# A nanobody at the sheet of an archaeal DUF424 protein

The target is a DUF424 domain-containing protein from unclassified archaea: MHGLRRQVPHKNMIFSKTHKSGNELLLSACDSSLIGSKLTNGEGGVIEVSENFYGNTETTPEQLLILIRSATIVNLLGQETIKAAAENKICTPENIITIQGVPHAQIFRIF

The starting binder is a nanobody (VHH): QVQLQESGGGLVQPGGSLRLSCAASGTNLMFRNMGWYRQAPGKERELVASISIGGFTKYAESVEGRFTISRDNVKNTLYLQMNSLKPEDTAMYYCRDLIRGSWGQGTQVTVSS

This is the structural model for those sequences.
Amino acid sequence: MHGLRRQVPHKNMIFSKTHKSGNELLLSACDSSLIGSKLTNGEGGVIEVSENFYGNTETTPEQLLILIRSATIVNLLGQETIKAAAENKICTPENIITIQGVPHAQIFRIF
Amino acid sequence: QVQLQESGGGLVQPGGSLRLSCAASGTNLMFRNMGWYRQAPGKERELVASISIGGFTKYAESVEGRFTISRDNVKNTLYLQMNSLKPEDTAMYYCRDLIRGSWGQGTQVTVSS
């Protein structure tokens, strides 16, 4: 089981991590398959999709929504992660950009 | 209250290098999309480099390959490493939150022989 994670074609997991500074709570989440990837755009920008930033905690769509409700900043990367957030009206098409075909959204929330 | 203080500018010859600093207080730069802007006399401010919350960097075509934006979370400081400087890089340089923020005093970079 353990050695077949890359060969599970139907089920991407969502990884997430919470970062706290003062009263700010940043929730970062991405498709697990993206961890360790390097993404580029046509403008020379590069990001390595970091486990240190996006975490390694498996997060169901339901758990993700709970975490988002308490976060002041939400950073989402990947098709499955964005799908989960969009189905619950967390992000809109205007929030979403694409980096090397991968959707990315960042949302500031005010309570 | 958020305060951003630019420094590190100066007079340099063409081909030279400078590193600009932007020290932040009242905010954590890890939680911000940040950018460096510049304004030459008589021109509009232009974004020359940006770094997203997740670390994704972007550059204006005119500086790509020569400038590098970065931040140090321990020092809560944003940097712009400028290499291979050209006279057309002469400008006042500002750091700023891309979403919101007021303009600071900036730091002057002058590239001349």

Residues are numbered sequentially along each chain, without an antibody numbering scheme. Nothing here was measured: structures and binding effects alike are computed.

The site lies mostly on β-strands, where the target's Leu26, Ile47, Ile73, Ile99 and Phe108 offer hydrophobic surface among polar neighbours, and a helix adds Phe53 and Tyr54.

In the starting binder's CDR1, Asn28 and Met30 touch the target, Phe31 lies across target residues 19–21, 24–26 and Ile73, Arg32 forms a salt bridge with target Glu24, and Asn33 hydrogen-bonds to target Gln106. Ile53 and Phe56 in CDR2 and Ile99 in CDR3 add nonpolar contacts. Each trial applies its swaps to the incumbent, the best design so far.

## Trial 1: F31R/G54V

F31R/G54V brings a large predicted loss, and the variant has no reliable pose. Binder Phe31 covers a broad patch that includes target Leu26 and Ile73, a poor setting for arginine's charge. Binder Gly54 in CDR2 grazes target Ile47, Phe53 and Asn75, where a branched valine may not fit. Either swap could be responsible, and neither is kept.

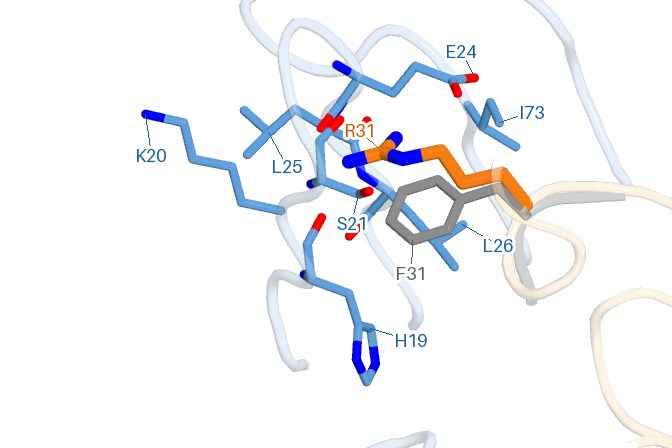
F31R laid onto the earlier design's pose near target His19, Glu24, Leu26 and Ile73, with the old side chain gray, the new one orange and target residues blue. Dashes in these pictures mark polar contacts in a single prediction; the text follows the consensus of the predictions, so the two can differ.

## Trial 2: I53V/I99N

With I53V/I99N, computed binding goes up. Binder Val53, one carbon shorter than isoleucine, still rests on target Leu26, Phe53 and Phe108 but no longer packs against Gln106. Binder Asn99 keeps the contact with target Phe108. Elsewhere, binder Thr57 gains a backbone-to-backbone hydrogen bond with target Val46, suggesting that CDR2 settles better against that strand. The credit cannot be divided, and both swaps enter the incumbent.

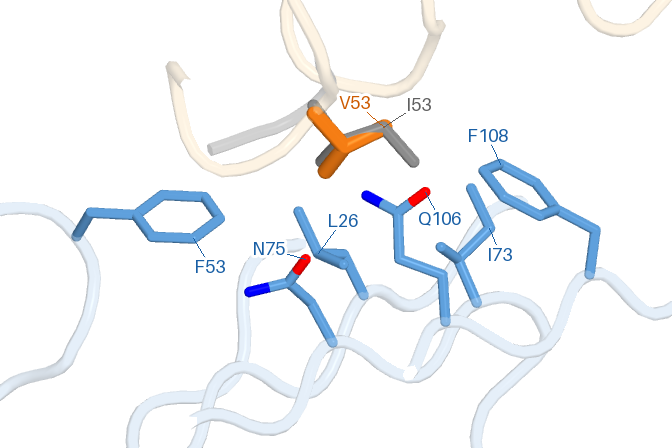
I53V with target Leu26, Phe53, Gln106 and Phe108.

## Trial 3: F31R/R100F

Predicted binding is sharply reduced by F31R/R100F, and the complex cannot be modelled with confidence. Arginine again replaces the ring at binder position 31. In CDR3, binder Arg100 only brushes target Glu24, but phenylalanine removes a positive charge near that acid. F31R is common to this loss and the first, which casts suspicion on it without isolating it. The incumbent stands.

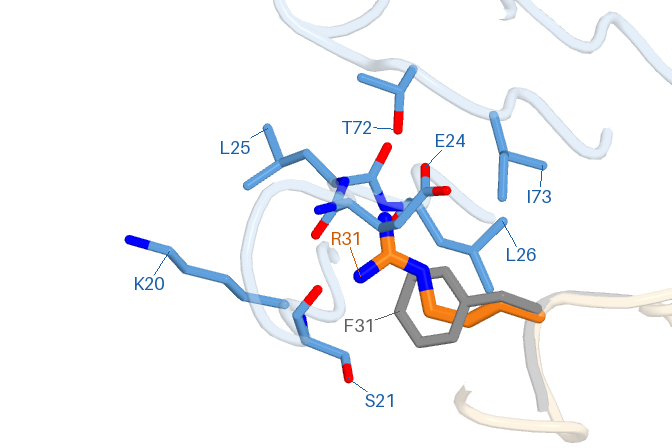
F31R laid onto the earlier design's pose beside target Ser21, Glu24, Leu26 and Ile73.

## Trial 4: L29F/N99V

L29F/N99V sends computed binding far down, leaving the pose uncertain. Binder Leu29 has no persistent target contact, so a larger ring there might act by reshaping CDR1. Binder Asn99 sits against target Phe108, which should also suit valine, given that isoleucine made the same contact at the start. The contacts do not explain this result, and both swaps are dropped.

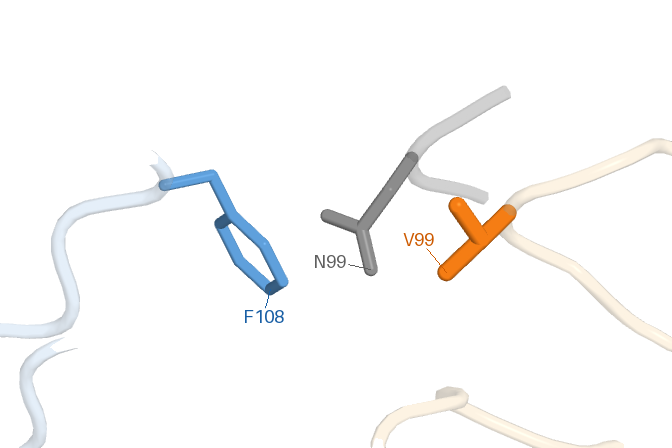
N99V next to target Phe108.

## Trial 5: G54N

G54N gives a predicted loss. Where binder Gly54 only skimmed the surface, asparagine presses on target Phe53 and Asn75 and hydrogen-bonds to Tyr54. Binder Asn33, Phe56 and Thr57 also pick up contacts, but Val53 loses its packing on target Leu26. The added side chain may lever its neighbour out of a hydrophobic seat, a cost the new contacts apparently do not repay. Glycine stays.

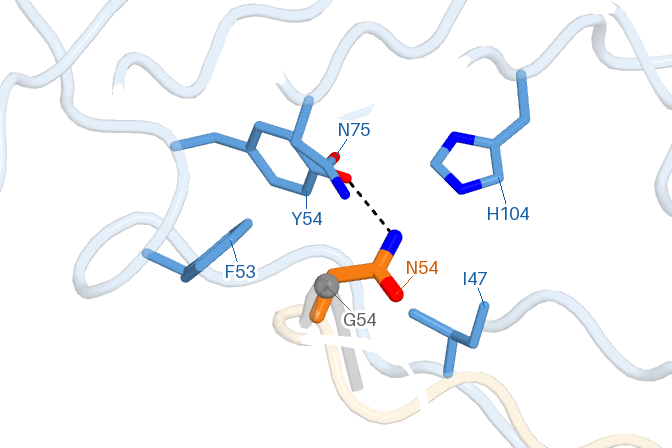
G54N among target Ile47, Phe53, Tyr54, Asn75 and His104.

## Trial 6: M30P/F31H

The outcome of M30P/F31H is a large predicted loss, with no dependable placement of the binder. Binder Met30 lies on target His19 and Phe53, and proline both shortens its reach and constrains the CDR1 backbone. Histidine keeps a ring at position 31, but a smaller, more polar one that is probably less suited to target Leu26 and Ile73. Neither swap is carried forward.

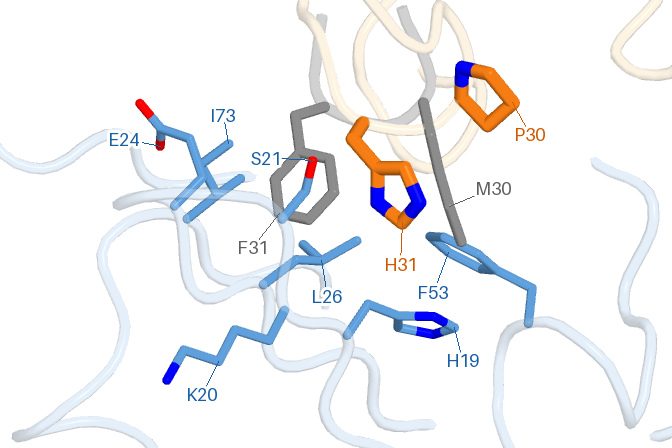
M30P/F31H with target His19, Glu24, Leu26, Phe53 and Ile73.

## Trial 7: F31P/V53L

Computed binding falls steeply with F31P/V53L, and no convincing pose emerges. Proline cannot span the surface that binder Phe31 covers. Leucine at binder position 53 stays hydrophobic but branches farther from the backbone than valine or isoleucine, which may fit less well among target Leu26, Phe53 and Phe108. Both positions touch target Leu26, so their effects could compound. The incumbent is retained.

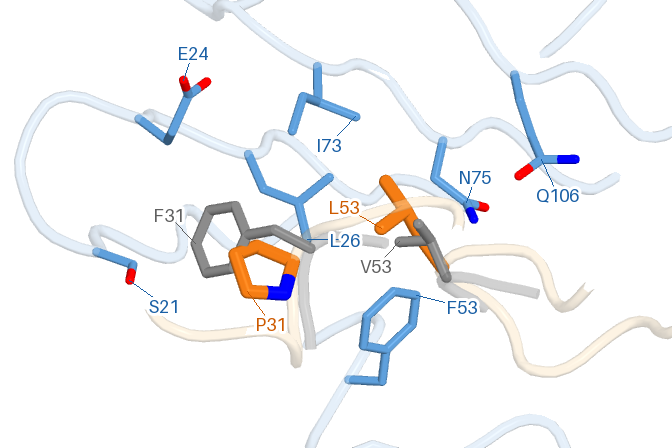
F31P/V53L with target Glu24, Leu26, Phe53, Ile73 and Gln106.

## Trial 8: V53A/R100Y

V53A/R100Y greatly reduces predicted binding, and the binder's position becomes unclear. Alanine lacks the branches with which binder Val53 meets target Leu26, Phe53 and Phe108. Tyrosine at binder position 100 gives up the positive charge near target Glu24. Both lost packing and lost attraction are plausible causes, and the pair is discarded.

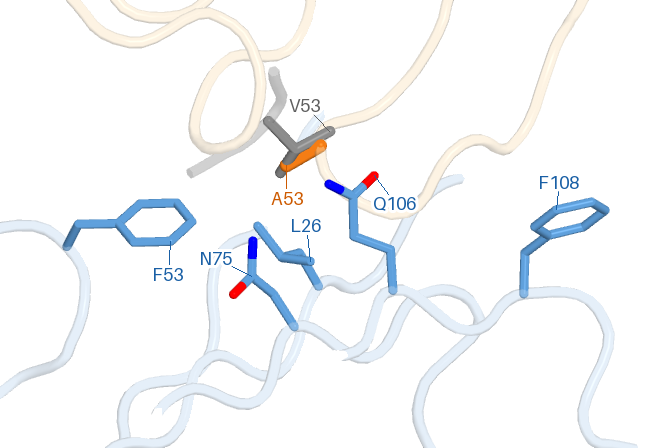
V53A with target Leu26, Phe53, Asn75, Gln106 and Phe108.

## Trial 9: G54N/N99D

For G54N/N99D, computed binding goes down by a wide margin, and the pose is unresolved. G54N alone gave a smaller loss on this same incumbent and kept a pose, so N99D appears to add harm. Aspartate resembles asparagine in shape, but its negative charge would be a poor partner for the ring of target Phe108. Neither swap is adopted.

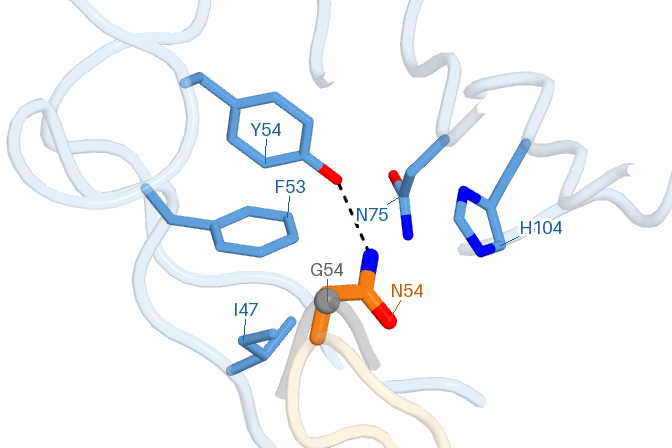
G54N beside target Phe53, Tyr54 and Asn75.

## Trial 10: F31G/F56Y

A large predicted loss follows F31G/F56Y, with no trustworthy model of the complex. Glycine removes the whole side chain at binder position 31, presumably leaving its patch uncovered. Tyrosine adds a hydroxyl to binder Phe56, which rests on the nonpolar target residues Ile47 and Ile99. The first change is the more drastic, though the trial cannot separate them. Both phenylalanines remain.

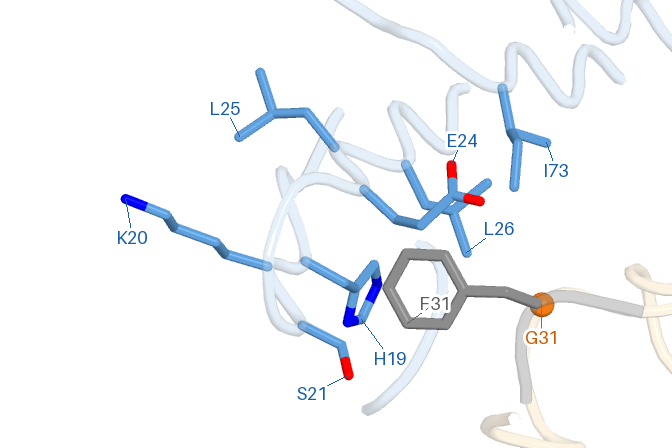
F31G laid onto the earlier design's pose near target His19, Ser21, Leu26 and Ile73.

## Trial 11: S52R

Predicted binding is improved by S52R. In CDR2, binder Ser52 hardly reaches target Gln106, whereas arginine extends along Ile97, His104 and Gln106 and hydrogen-bonds to the last. Its long chain supplies packing and its tip supplies hydrogen-bond donors, which seems to suit this mixed surface. Binder Val53 also gains contact with target Asn75 and a backbone hydrogen bond to Gln106, while binder Phe56 meets target Asn41. Arg52 joins the incumbent.

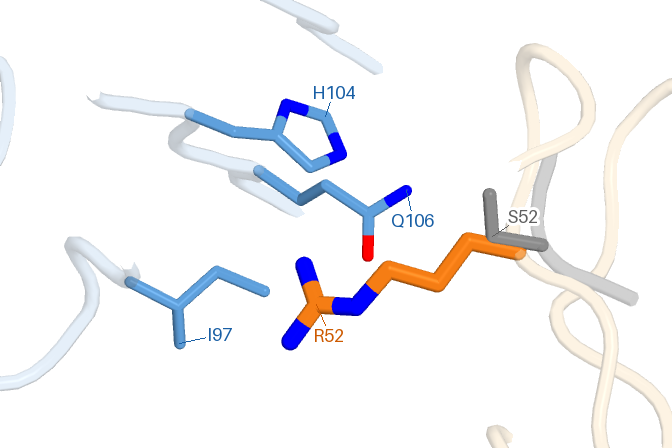
S52R with target Ile97, His104 and Gln106.

## Trial 12: Y59H/L98E

Y59H/L98E yields a predicted gain. Binder Tyr59, at the end of CDR2, lies against target Gly44, while histidine only grazes Glu43 and Gly44. Binder position 98 in CDR3 has no lasting target contact as either leucine or glutamate. Binder Phe56 loses its contact with target Asn41, and binder Glu64 its hydrogen bond to the target Gly44 backbone. These changes do not account for the gain, but both swaps are carried forward.

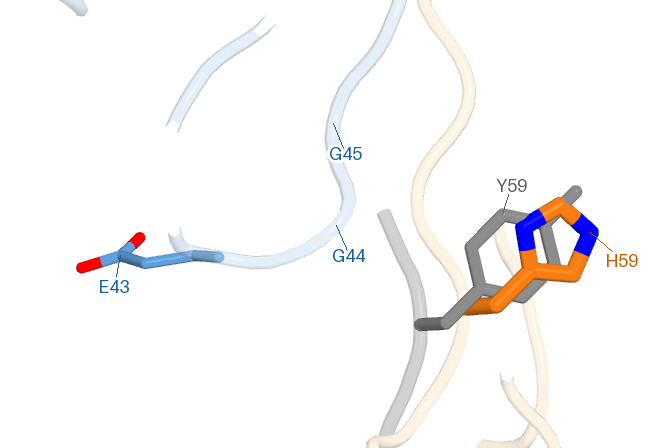
Y59H near target Glu43, Gly44 and Gly45.

## Trial 13: N33M

Computed binding drops far with N33M. Binder Asn33 hydrogen-bonds to target Gln106, but methionine has no amide to do so and finds no steady contact instead. Binder Arg52 also leaves target Ile97, although binder Glu64 now touches target Glu43. Asparagine's particular shape and polarity may help organize the area around Gln106. It stays in the incumbent.

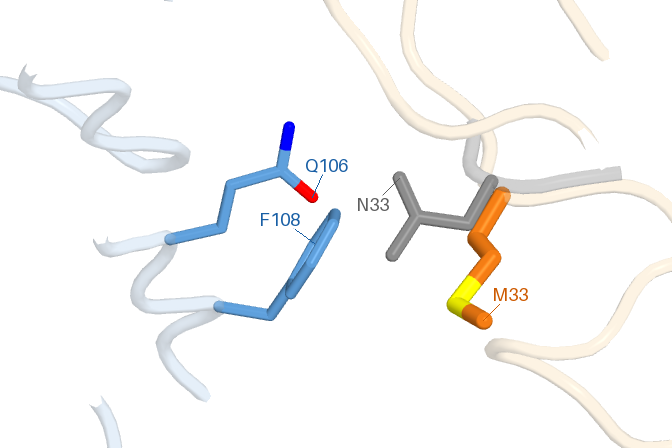
N33M with target Gln106 and Phe108.

## Trial 14: V53W

V53W produces a large predicted loss and no credible pose. Binder Val53 nestles among target Leu26, Phe53, Asn75 and Phe108, with its backbone bonded to Gln106. Tryptophan's double ring is probably too bulky for a seat that accommodates valine and isoleucine. As a lone swap, it shows that hydrophobicity is not enough here. Valine is kept.

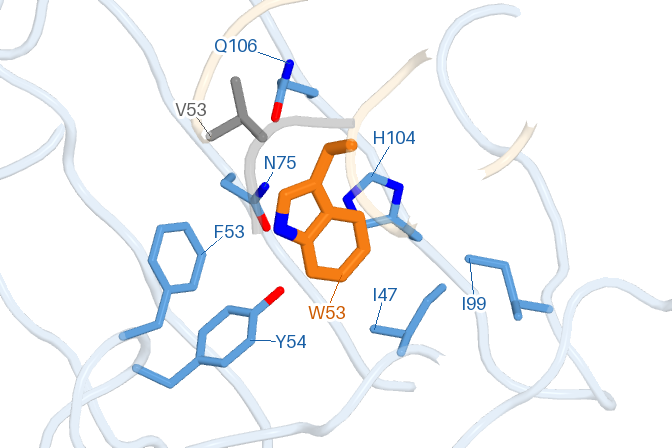
V53W with target Ile47, Phe53, Tyr54, Asn75 and Gln106.

## Trial 15: N33S

With N33S, predicted binding is much reduced. Binder Ser33 still hydrogen-bonds to target Gln106, and binder Val53 even gains packing there, so the contacts leave the loss unexplained. Taken with N33M, the result suggests that asparagine's length or amide geometry matters beyond the mere presence of a hydrogen bond. The swap is set aside.

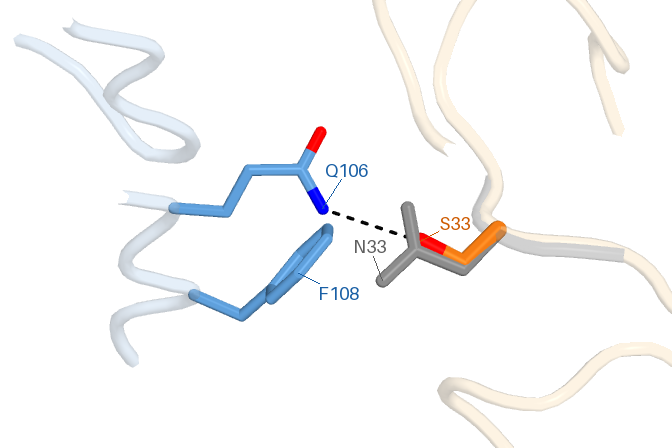
N33S with target Gln106 and Phe108.

## Trial 16: M30R/K58N

Computed binding goes down with M30R/K58N. Binder Arg30 keeps methionine's contact with target His19 and adds a hydrogen bond to it, but gives up target Phe53. In CDR2, binder Lys58 lies on target Gly45, whereas asparagine hydrogen-bonds to Asn41 instead. Each swap trades packing for a polar bond, which may be worth little where water competes. Neither is kept.

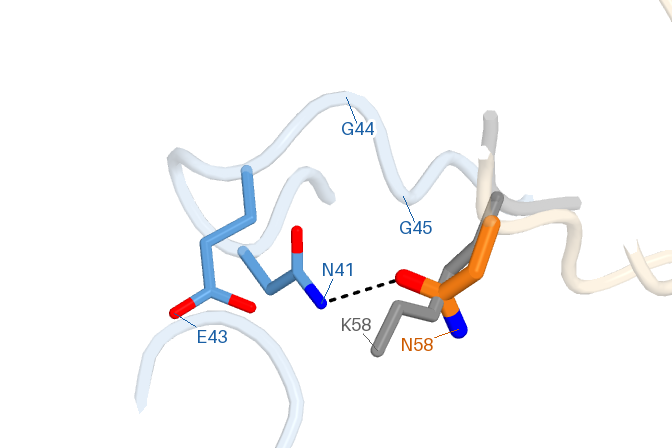
K58N with target Asn41, Glu43, Gly44 and Gly45.

## The final design

The best design comes from trial 12 and carries S52R/I53V/Y59H/L98E/I99N. Its interface is modelled with confidence, and its predicted binding is far better than the starting nanobody's.

Its sequence is: QVQLQESGGGLVQPGGSLRLSCAASGTNLMFRNMGWYRQAPGKERELVASIRVGGFTKHAESVEGRFTISRDNVKNTLYLQMNSLKPEDTAMYYCRDENRGSWGQGTQVTVSS

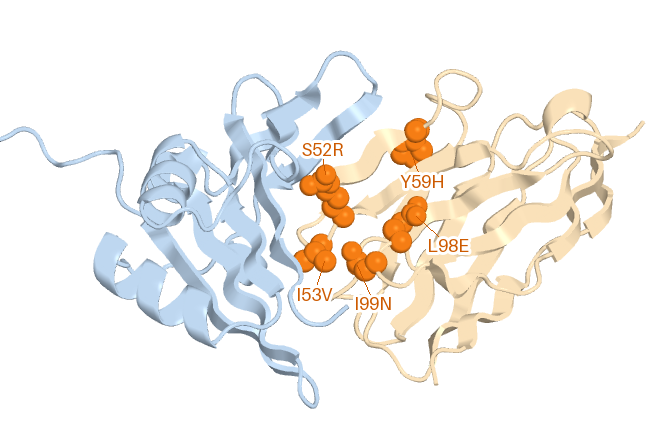
The final complex, with the target pale blue, the binder pale orange and the side chains that differ from the start as orange spheres.

## What this target wants from a binder

The predictions favor hydrophobic coverage from CDR1 and CDR2. Binder Phe31 spans the patch around target Leu26 and Ile73, and every variant replacing it fares far worse, although each also carries another swap. Position 53 appears to need a compact, β-branched side chain against target Leu26, Phe53 and Phe108, with glycine beside it at 54. Binder Met30 covers target His19 and Phe53, and binder Phe56 covers target Ile47, Ile97 and Ile99.

Target Gln106 is the polar focus, best served in these models by binder Asn33, the long Arg52 and the Val53 backbone. Binder Arg32 and Arg100 form salt bridges with target Glu24 in the final model, and binder Thr57 pairs its backbone with target Val46.

The lone swaps argue against great bulk at binder position 53, asparagine at 54, and methionine or serine at 33. More tentatively, the predictions disfavor losing Phe31, putting a negative charge at binder position 99, removing the positive charge at 100, and exchanging established packing for extra hydrogen bonds.